# Mutating an antibody against an Actinoplanes adenylate cyclase

The starting design was an antibody Fv modelled against adenylate cyclase from Actinoplanes, possibly a single domain of it.

Target sequence: MQRIEVTEDGFTLTVVEEARYSVFGNEVYPRRTSVTEQPWDDIYRIRLTKVDWWPEEPPRICLEVDLTYGEYFEVTEDAEGFGEAVAEICRQVGVPVPDWTAVPDGGLEIL

Starting design: VH: EVQLVESGGGLVQPGGSLRLSCAASGFSLGARPTNWVRQAPGKGLEWVGFINSRLRGGTTEYSTSVKGRFTISRDNSKNTLYLQMNSLRAEDTAVYYCARRNLRTRSFFWGQGTLVTVSS VL: DIQMTQSPSSLSASVGDRVTITCRASSSVYLFHWYQQKPGKAPKLLIYDTSNLESGVPSRFSGSGSGTDYTLTISSLQPEDFATYYCQQYYRNLLTFGQGTKLEIK

Predicted starting complex, target first:
């Protein structure tokens, strides 16, 4: 499970990995929660991209966030808070929220 | 409305101290890095230093020309940036600006500046 | 540290002339901007991120460049363009200015 939150401070990405169990019910991998915070000034570029890797499923929208030091992260539209995060990004940048169905194959630059 | 207002400039003797303020409105100073930049009369623009966002722990960096003599701090509750200047020298005479990067244009937005004169 | 070198340091030109100011960085930069400054006033943004005109800036101003070499061009100089012009770079939370180019109108 992923959750994304965007504020005036930047981005908060929360990832929860659920515990995993063997066929005998023993826990083999514990539940983990990690939180990553990225201030706005570390962000180089923000794009919406469209991934069409599953022919029987509709295309998925991803938020690509490039950092100033060459690192990047991606958040899929399945993340909790995705729509609100895109809206807040657009508000902070000062652009209208794009039509997600009109995202071109090369992506749509927000920032 | 986004605004930066510098204050606290004046006349000070060499070896003296002065504290400048930069009051921000329309945005939170703690959300983004904020810089001090100065310009001596008839000279070019010179970066003085910056304080980082609160997510980056408010760390500071300084130009070599002021390191050890100047201190940048921020009071997030008053939305105000400070520049403490110690051991002032004649070459510190300048108009001092606080500056913040505009997210959309990625360029810097300035206040109106405050004049510091270091003279006997 | 990245050093920024502007050329020329000063320039005299006539109304209507095409003026070119260059700026060279000592290494590659992340963001590159041009500012205009008139006497007694704070610097005013002209061109951001290499080639984008700031709102209200006349179309006679243009910017170009990549890597370490950047150019500001005024295609037809006007009397109000008398000013000092600065290039500015930003990389890894540090910013550096060129030394300035003083443009005087004959």
């Amino acid at each position: 499970m992923q959750r994304i939150e965007v504020t005036e401070d930047g981005f908060t990405l929360t990832v929860v990995e659920e515990a995993r169990y063997s066929v005998f019910g023993n826990e083999v991998y514990p539940r983990r929660t990690s939180v990553t915070e990225q201030p706005w000034d570390d962000i180089y570029r923000i794009r919406l991209t469209k991934v069409d890797w599953w022919p029987e499923e509709p295309p998925r929208i991803c938020l690509e966030v490039d950092l100033t030091y060459g690192e990047y992260f991606e958040v899929t539209e399945d993340a909790e808070g995705f729509g609100e995060a895109v809206a807040e990004i657009c508000r902070q940048v000062g652009v209208p929220v794009p039509d997600w169905t009109a995202v071109p194959d090369g992506g749509l630059e927000i920032l | 409305e986004v605004q930066l207002v510098e204050s606290g400039g004046g006349l000070v003797q060499p070896g003296g101290s002065l504290r400048l303020s930069c009051a921000a409105s329309g945005f939170s100073l703690g959300a983004r890095p904020t810089n001090w930049v100065r310009q001596a009369p008839g000279k070019g623009l010179e970066w003085v230093g910056f304080i980082n966002s609160r997510l980056r722990g408010g760390t500071t960096e300084y130009s070599t020309s002021v390191k050890g003599r100047f201190t940048i701090s921020r009071d997030n509750s008053k939305n105000t940036l400070y520049l403490q200047m110690n051991s002032l020298r004649a070459e510190d005479t300048a108009v001092y600006y606080c500056a913040r990067r505009n997210l959309r244009t990625r360029s810097f937005f300035w206040g109106q500046g405050t004049l510091v004169t270091v003279s006997s | 540290d990245i050093q920024m070198t502007q050329s020329p340091s000063s320039l005299s030109a006539s109304v209507g002339d095409r003026v070119t100011i260059t700026c060279r960085a000592s290494s590659s930069v992340y963001l590159f901007h041009w500012y205009q400054q008139k006497p007694g006033k704070a610097p005013k943004l002209l061109i951001y991120d290499t080639s984008n005109l700031e709102s209200g800036v006349p179309s006679r101003f243009s910017g170009s460049g990549s890597g370490t070499d950047y150019t500001l061009t005024i295609s037809s100089l006007q009397p109000e363009d008398f000013a000092t012009y600065y290039c500015q770079q930003y990389y890894r939370n540090l910013l550096t200015f060129g030394q300035g180019t003083k443009l005087e109108i004959k």

Numbering runs sequentially along each chain rather than following an antibody scheme. Heavy-chain CDR-H1 and CDR-H2 lay against target E8, D9 and the stretch from E37 to D42. CDR-H3 reached target W40, D41, Y44, G94 and L111, while the light chain met target Y44, T68 and Y69.

Each step was compared with the incumbent, the best design so far. All structures and effects on binding were computed, and none was tested experimentally.

## 1. Heavy-chain R101N

R101N scored far below the starting design. The CDR-H3 arginine had gripped target D41 through a salt bridge and a hydrogen bond to its backbone. With asparagine, the antibody could not be placed reliably, perhaps because the shorter side chain lacked the reach.

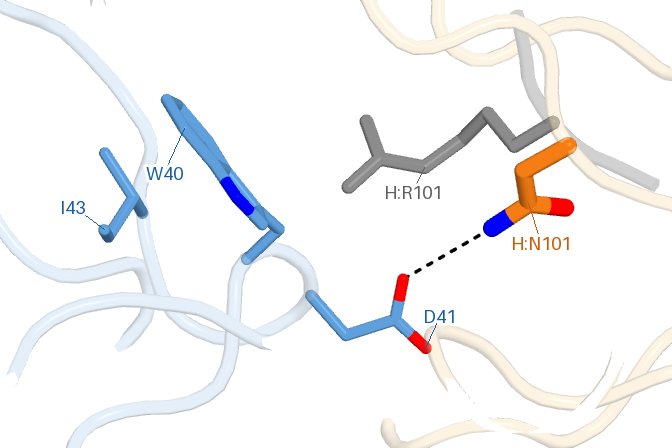
Heavy-chain R101N, with the old side chain gray, the new one orange, and target W40, D41 and I43 blue. These views use one predicted model apiece and draw its polar contacts as dashes; the text goes by what most predictions agree on, which may be fewer bonds.

## 2. Heavy-chain L103S

L103S was predicted to diminish binding sharply. Leucine had rested against target W40 and L111, and the serine variant had no dependable pose. A small polar group probably suited these hydrophobic neighbours poorly.

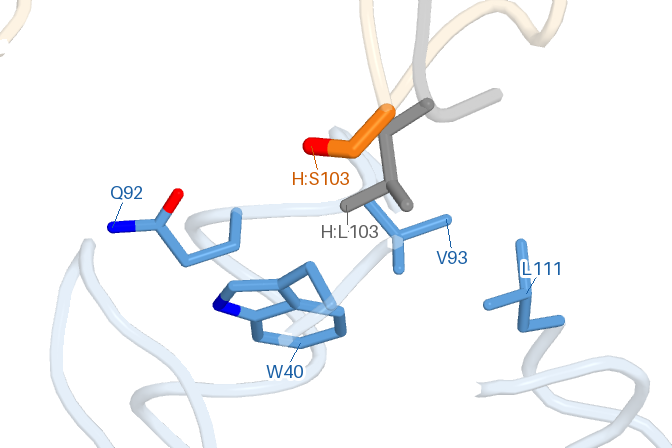
Heavy-chain L103S, laid onto the earlier pose, with target W40, Q92, V93 and L111.

## 3. Heavy-chain R32N

By the score, R32N was far inferior. This CDR-H1 arginine had lain against target W40 while pairing with D41. Asparagine offers neither the long stem nor the charge, which may explain why the modelled complex became uncertain.

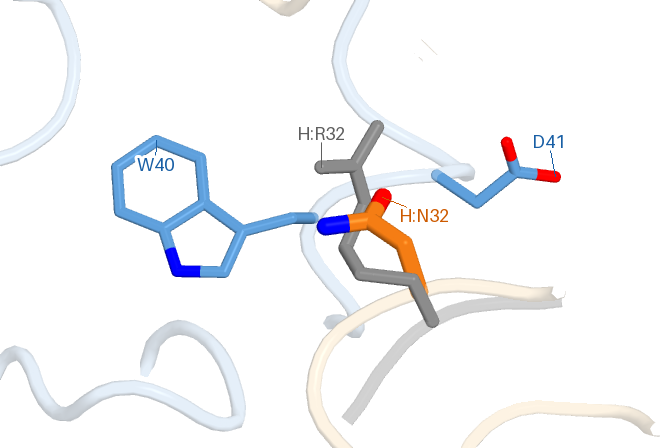
Heavy-chain R32N beside target W40 and D41.

## 4. Heavy-chain S28T

S28T scored about level with the incumbent and was not kept. Serine had only grazed target E8. Threonine sat closer and hydrogen-bonded to it, without evident benefit.

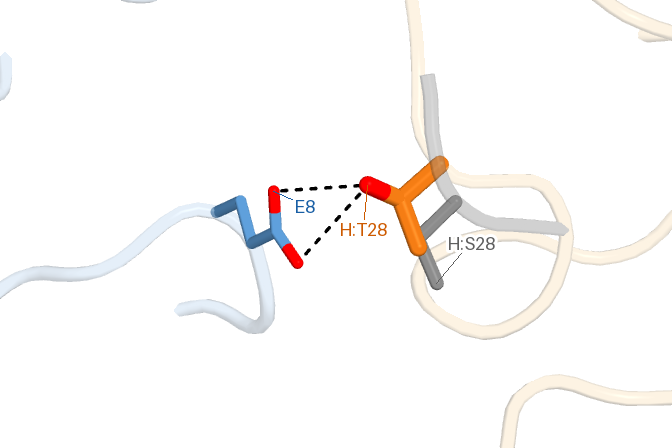
Heavy-chain S28T beside target E8.

## 5. Heavy-chain R56F

R56F was expected to reduce affinity greatly. The CDR-H2 arginine had leaned on target P39 and formed a salt bridge with D42. Phenylalanine cannot pair with a carboxylate, a likely reason that no convincing pose emerged.

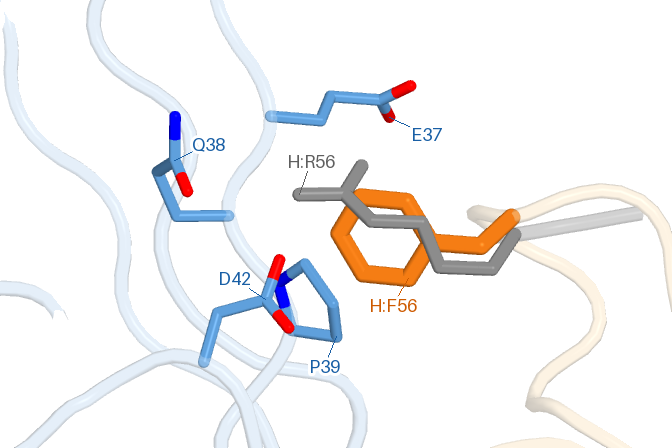
Heavy-chain R56F, laid onto the earlier pose, with target E37, Q38, P39 and D42.

## 6. Heavy-chain R106N

R106N scored below the incumbent. Arginine had hydrogen-bonded to the target backbone at Y44 and L111. The variant's placement was uncertain, and asparagine was plausibly too short to span those sites.

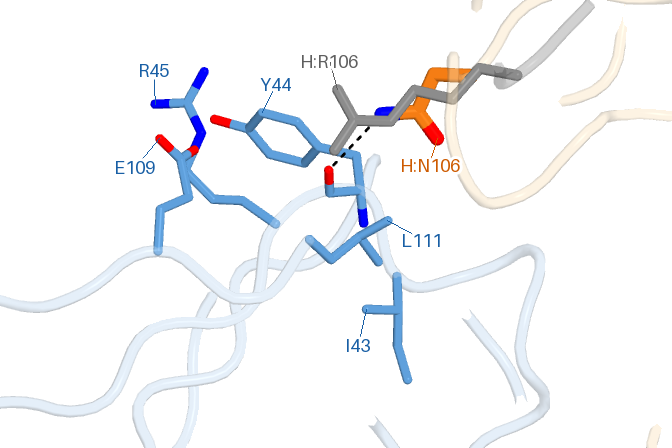
Heavy-chain R106N near target Y44, R45, E109 and L111.

## 7. Light-chain N93Y

N93Y was predicted to boost binding and became the incumbent. In CDR-L3, asparagine had merely brushed target Y69, whereas tyrosine hydrogen-bonded to target D42. The ring probably helped by carrying a donor out to that acid. Elsewhere, heavy-chain A31 gained contact with target D9, and heavy-chain R104 lost its bond to the target G94 backbone.

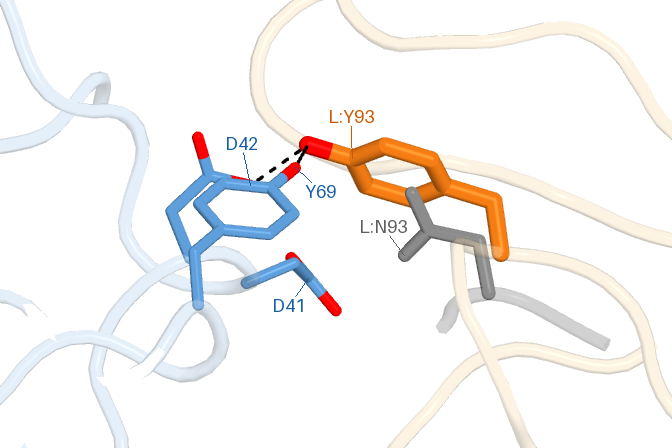
Light-chain N93Y with target D41, D42 and Y69.

## 8. Heavy-chain L103I

L103I left predicted binding essentially unchanged, so leucine stayed. In the incumbent, leucine contacted target W40. Isoleucine met both W40 and L111, and light-chain R92 gained a backbone hydrogen bond with target Y69. Taken with serine, this suggested that hydrophobic bulk mattered more than exact shape.

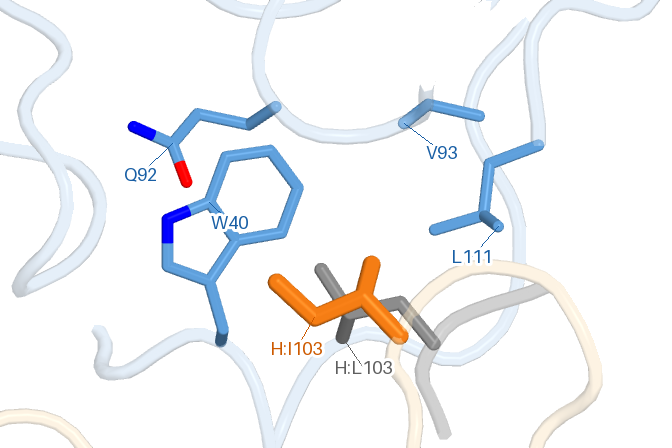
Heavy-chain L103I among target W40, Q92, V93 and L111.

## 9. Heavy-chain R104I

R104I scored far below the incumbent. Arginine had only skimmed target L111, while isoleucine settled against target V93. Heavy-chain R106 gained contact with target Y44, and heavy-chain A31 lost target D9. These shifts hardly explain so large a drop, though removing a positive charge near an acidic target might.

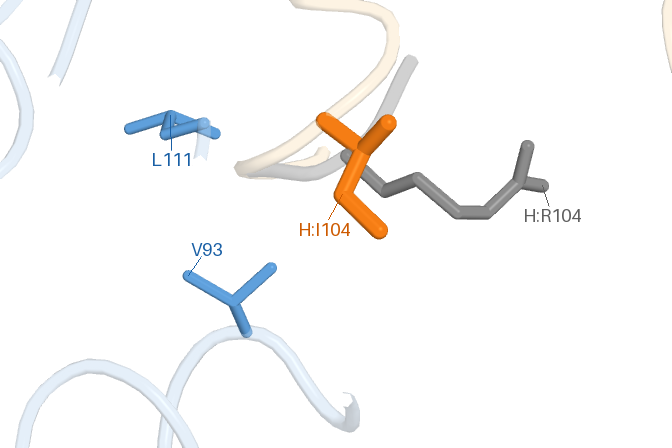
Heavy-chain R104I near target V93 and L111.

## 10. Heavy-chain S28D

S28D was expected to reduce affinity substantially. Both residues made a backbone hydrogen bond with target E8, but aspartate brought negative charge close to E8 and D9. Repulsion probably outweighed the added contacts, including heavy-chain R32 with target W40.

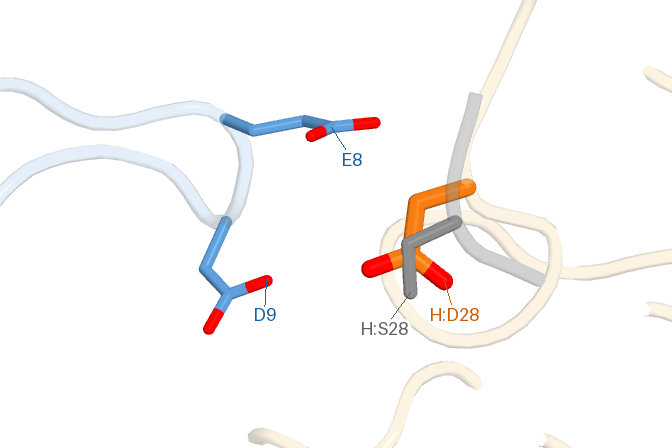
Heavy-chain S28D beside target E8 and D9.

## 11. Light-chain Y93Q

Y93Q was inferior by the score, and tyrosine remained. Its hydrogen bond to target D42 gave way to a marginal contact, while heavy-chain A31 and L55 lost touch with target D9 and E37, respectively. Flexible glutamine apparently positioned a donor less well than the rigid ring.

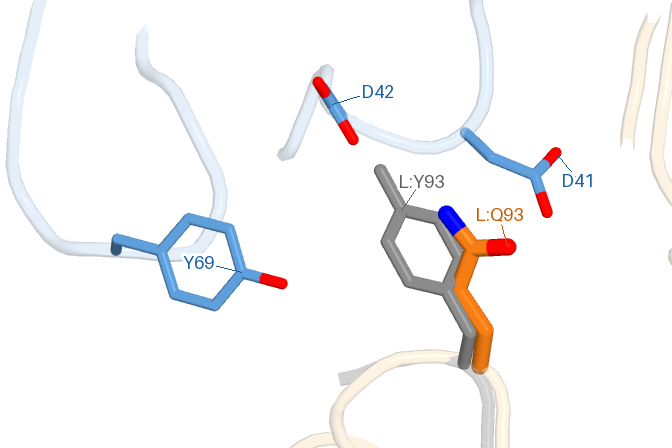
Light-chain Y93Q with target D41, D42 and Y69.

## 12. Heavy-chain F27W

The score hardly moved with F27W, which was set aside. Either ring only brushed target E8, so the extra bulk seemed to add little, although heavy-chain R32 gained contact with target W40.

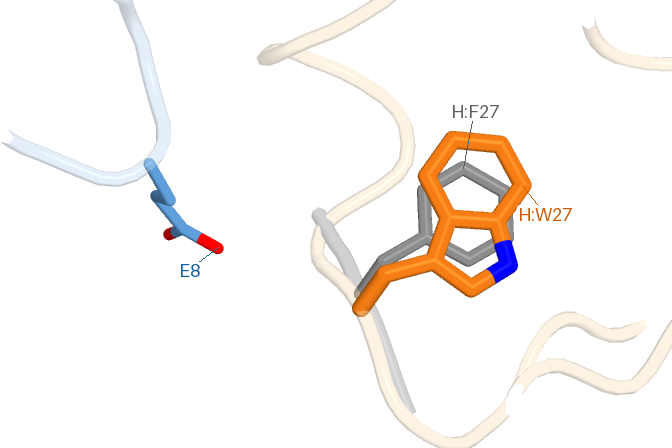
Heavy-chain F27W near target E8.

## 13. Heavy-chain R56H

R56H was predicted to diminish binding severely. Histidine still met target P39, but it lost arginine's hydrogen bond to Q38 and replaced the D42 salt bridge with a hydrogen bond. Like phenylalanine, the mostly neutral histidine pointed to a need for charge and reach here.

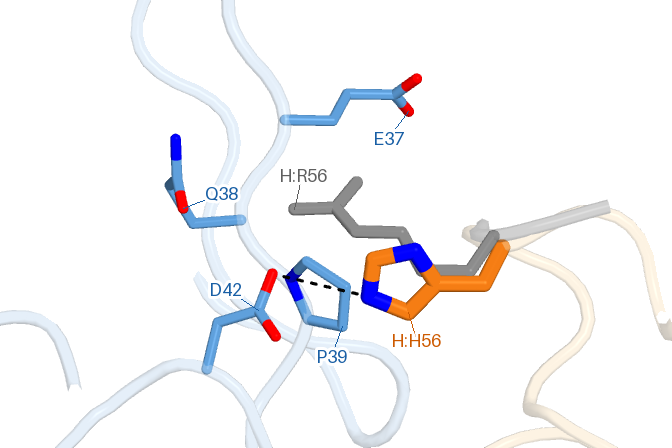
Heavy-chain R56H with target E37, Q38, P39 and D42.

## 14. Heavy-chain L55Y

With L55Y, the design scored far below the incumbent. Leucine had nestled among target D9, E37 and P39. The tyrosine variant could not be positioned with confidence, leaving the cause unclear.

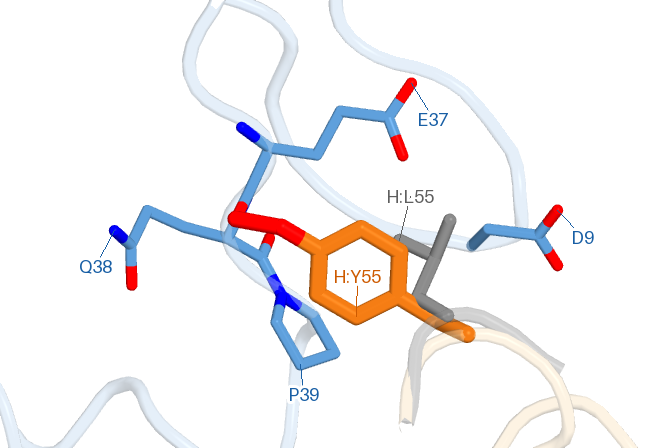
Heavy-chain L55Y near target D9, E37, Q38 and P39.

## 15. Heavy-chain P33T

P33T was expected to enhance affinity and joined light-chain N93Y in the incumbent. Threonine kept proline's contact with target D41 and added a backbone hydrogen bond to it, plausibly using the amide hydrogen that proline lacks.

Neighbouring shifts may also have contributed. Heavy-chain R32 met target W40, and heavy-chain R56 and R101 bonded to the target backbone at E37 and I43, respectively. Meanwhile, R101 lost its salt bridge with target D41, and light-chain Y30 left target Y44.

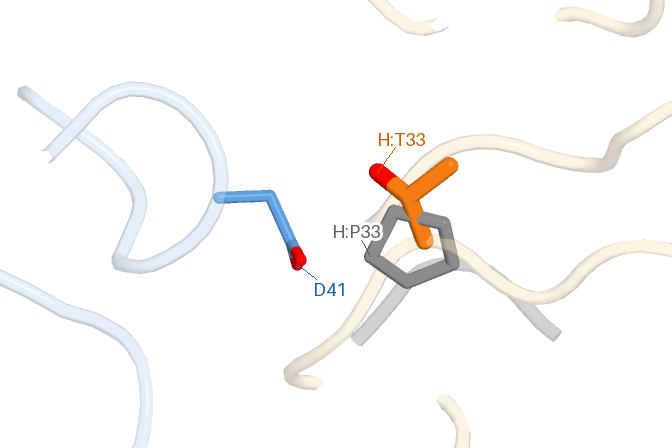
Heavy-chain P33T beside target D41.

## 16. Heavy-chain R106Y

R106Y scored below the new incumbent. Despite sitting near positive target R45, arginine had formed a salt bridge with E109 and bonded to the backbone of Y44 and L111. Tyrosine retained only the packing against Y44, so the missing polar links were the likely cost.

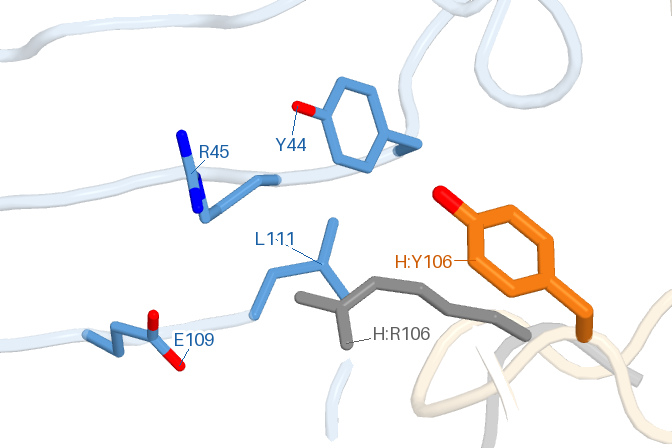
Heavy-chain R106Y with target Y44, R45, E109 and L111.

## 17. Heavy-chain R104K

R104K made no clear difference to the score and was not adopted. Arginine had grazed target L111, while lysine grazed V93 and G94, and heavy-chain R106 lost its packing against target Y44. Tolerance of lysine but not isoleucine suggested that charge mattered more than any specific contact.

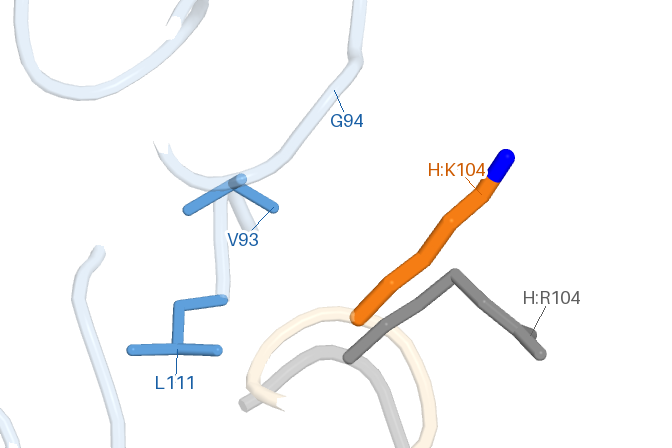
Heavy-chain R104K near target V93, G94 and L111.

## 18. Heavy-chain L55W

L55W scored on a par with the incumbent, so leucine was retained. Tryptophan kept the contacts with target D9, E37 and P39 and spread onto G10, F11 and Q38. Since this larger ring was tolerated, size alone cannot explain the tyrosine result.

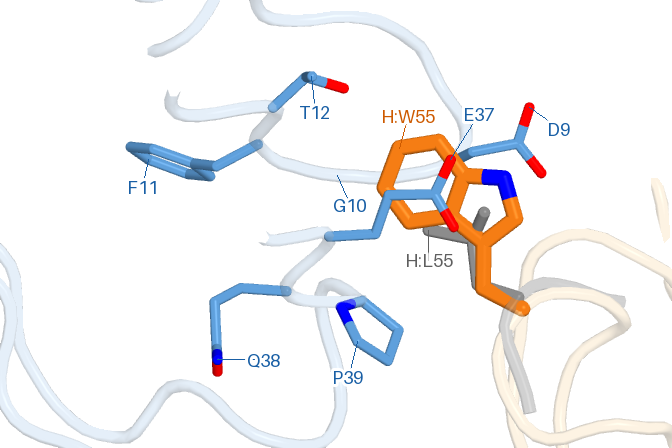
Heavy-chain L55W with target D9 to T12 and E37 to P39.

## The final design

The best design carried light-chain N93Y + heavy-chain P33T. It scored far above the start, and its interface was predicted with confidence.

Final design: VH: EVQLVESGGGLVQPGGSLRLSCAASGFSLGARTTNWVRQAPGKGLEWVGFINSRLRGGTTEYSTSVKGRFTISRDNSKNTLYLQMNSLRAEDTAVYYCARRNLRTRSFFWGQGTLVTVSS VL: DIQMTQSPSSLSASVGDRVTITCRASSSVYLFHWYQQKPGKAPKLLIYDTSNLESGVPSRFSGSGSGTDYTLTISSLQPEDFATYYCQQYYRYLLTFGQGTKLEIK

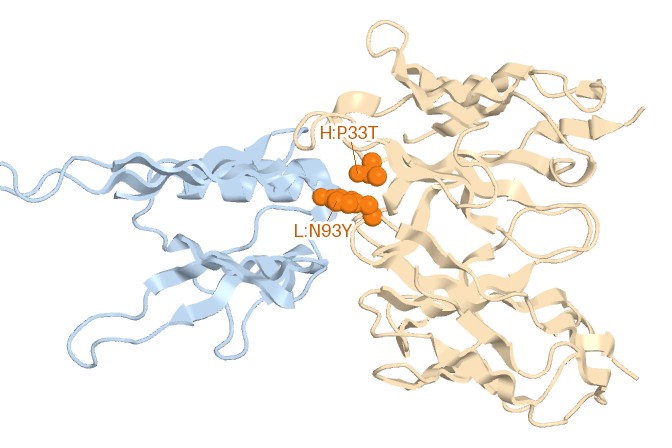
The final complex, with the target pale blue, the binder pale orange and the mutated side chains as orange spheres.

## What this target wants

The predictions favored long, positive side chains against this acidic surface: heavy-chain R32 at target D41, R56 at D42, R101 at the D41 and I43 backbone, and R106 at E109 and the nearby backbone. Heavy-chain 104 accepted arginine or lysine. Heavy-chain R54 paired with target D9 but was never varied.

Hydrophobic contact was best kept as leucine or isoleucine at heavy-chain 103, against target W40 and L111, and leucine or tryptophan at heavy-chain 55, against target P39. Both predicted gains added hydrogen bonds to the central acids: heavy-chain T33 to target D41, and light-chain Y93 to target D42.

The models disfavored neutral replacements for the tested arginines, negative charge near target E8 and D9, serine at heavy-chain 103 and tyrosine at heavy-chain 55. Extra contact alone did not reliably improve predicted binding.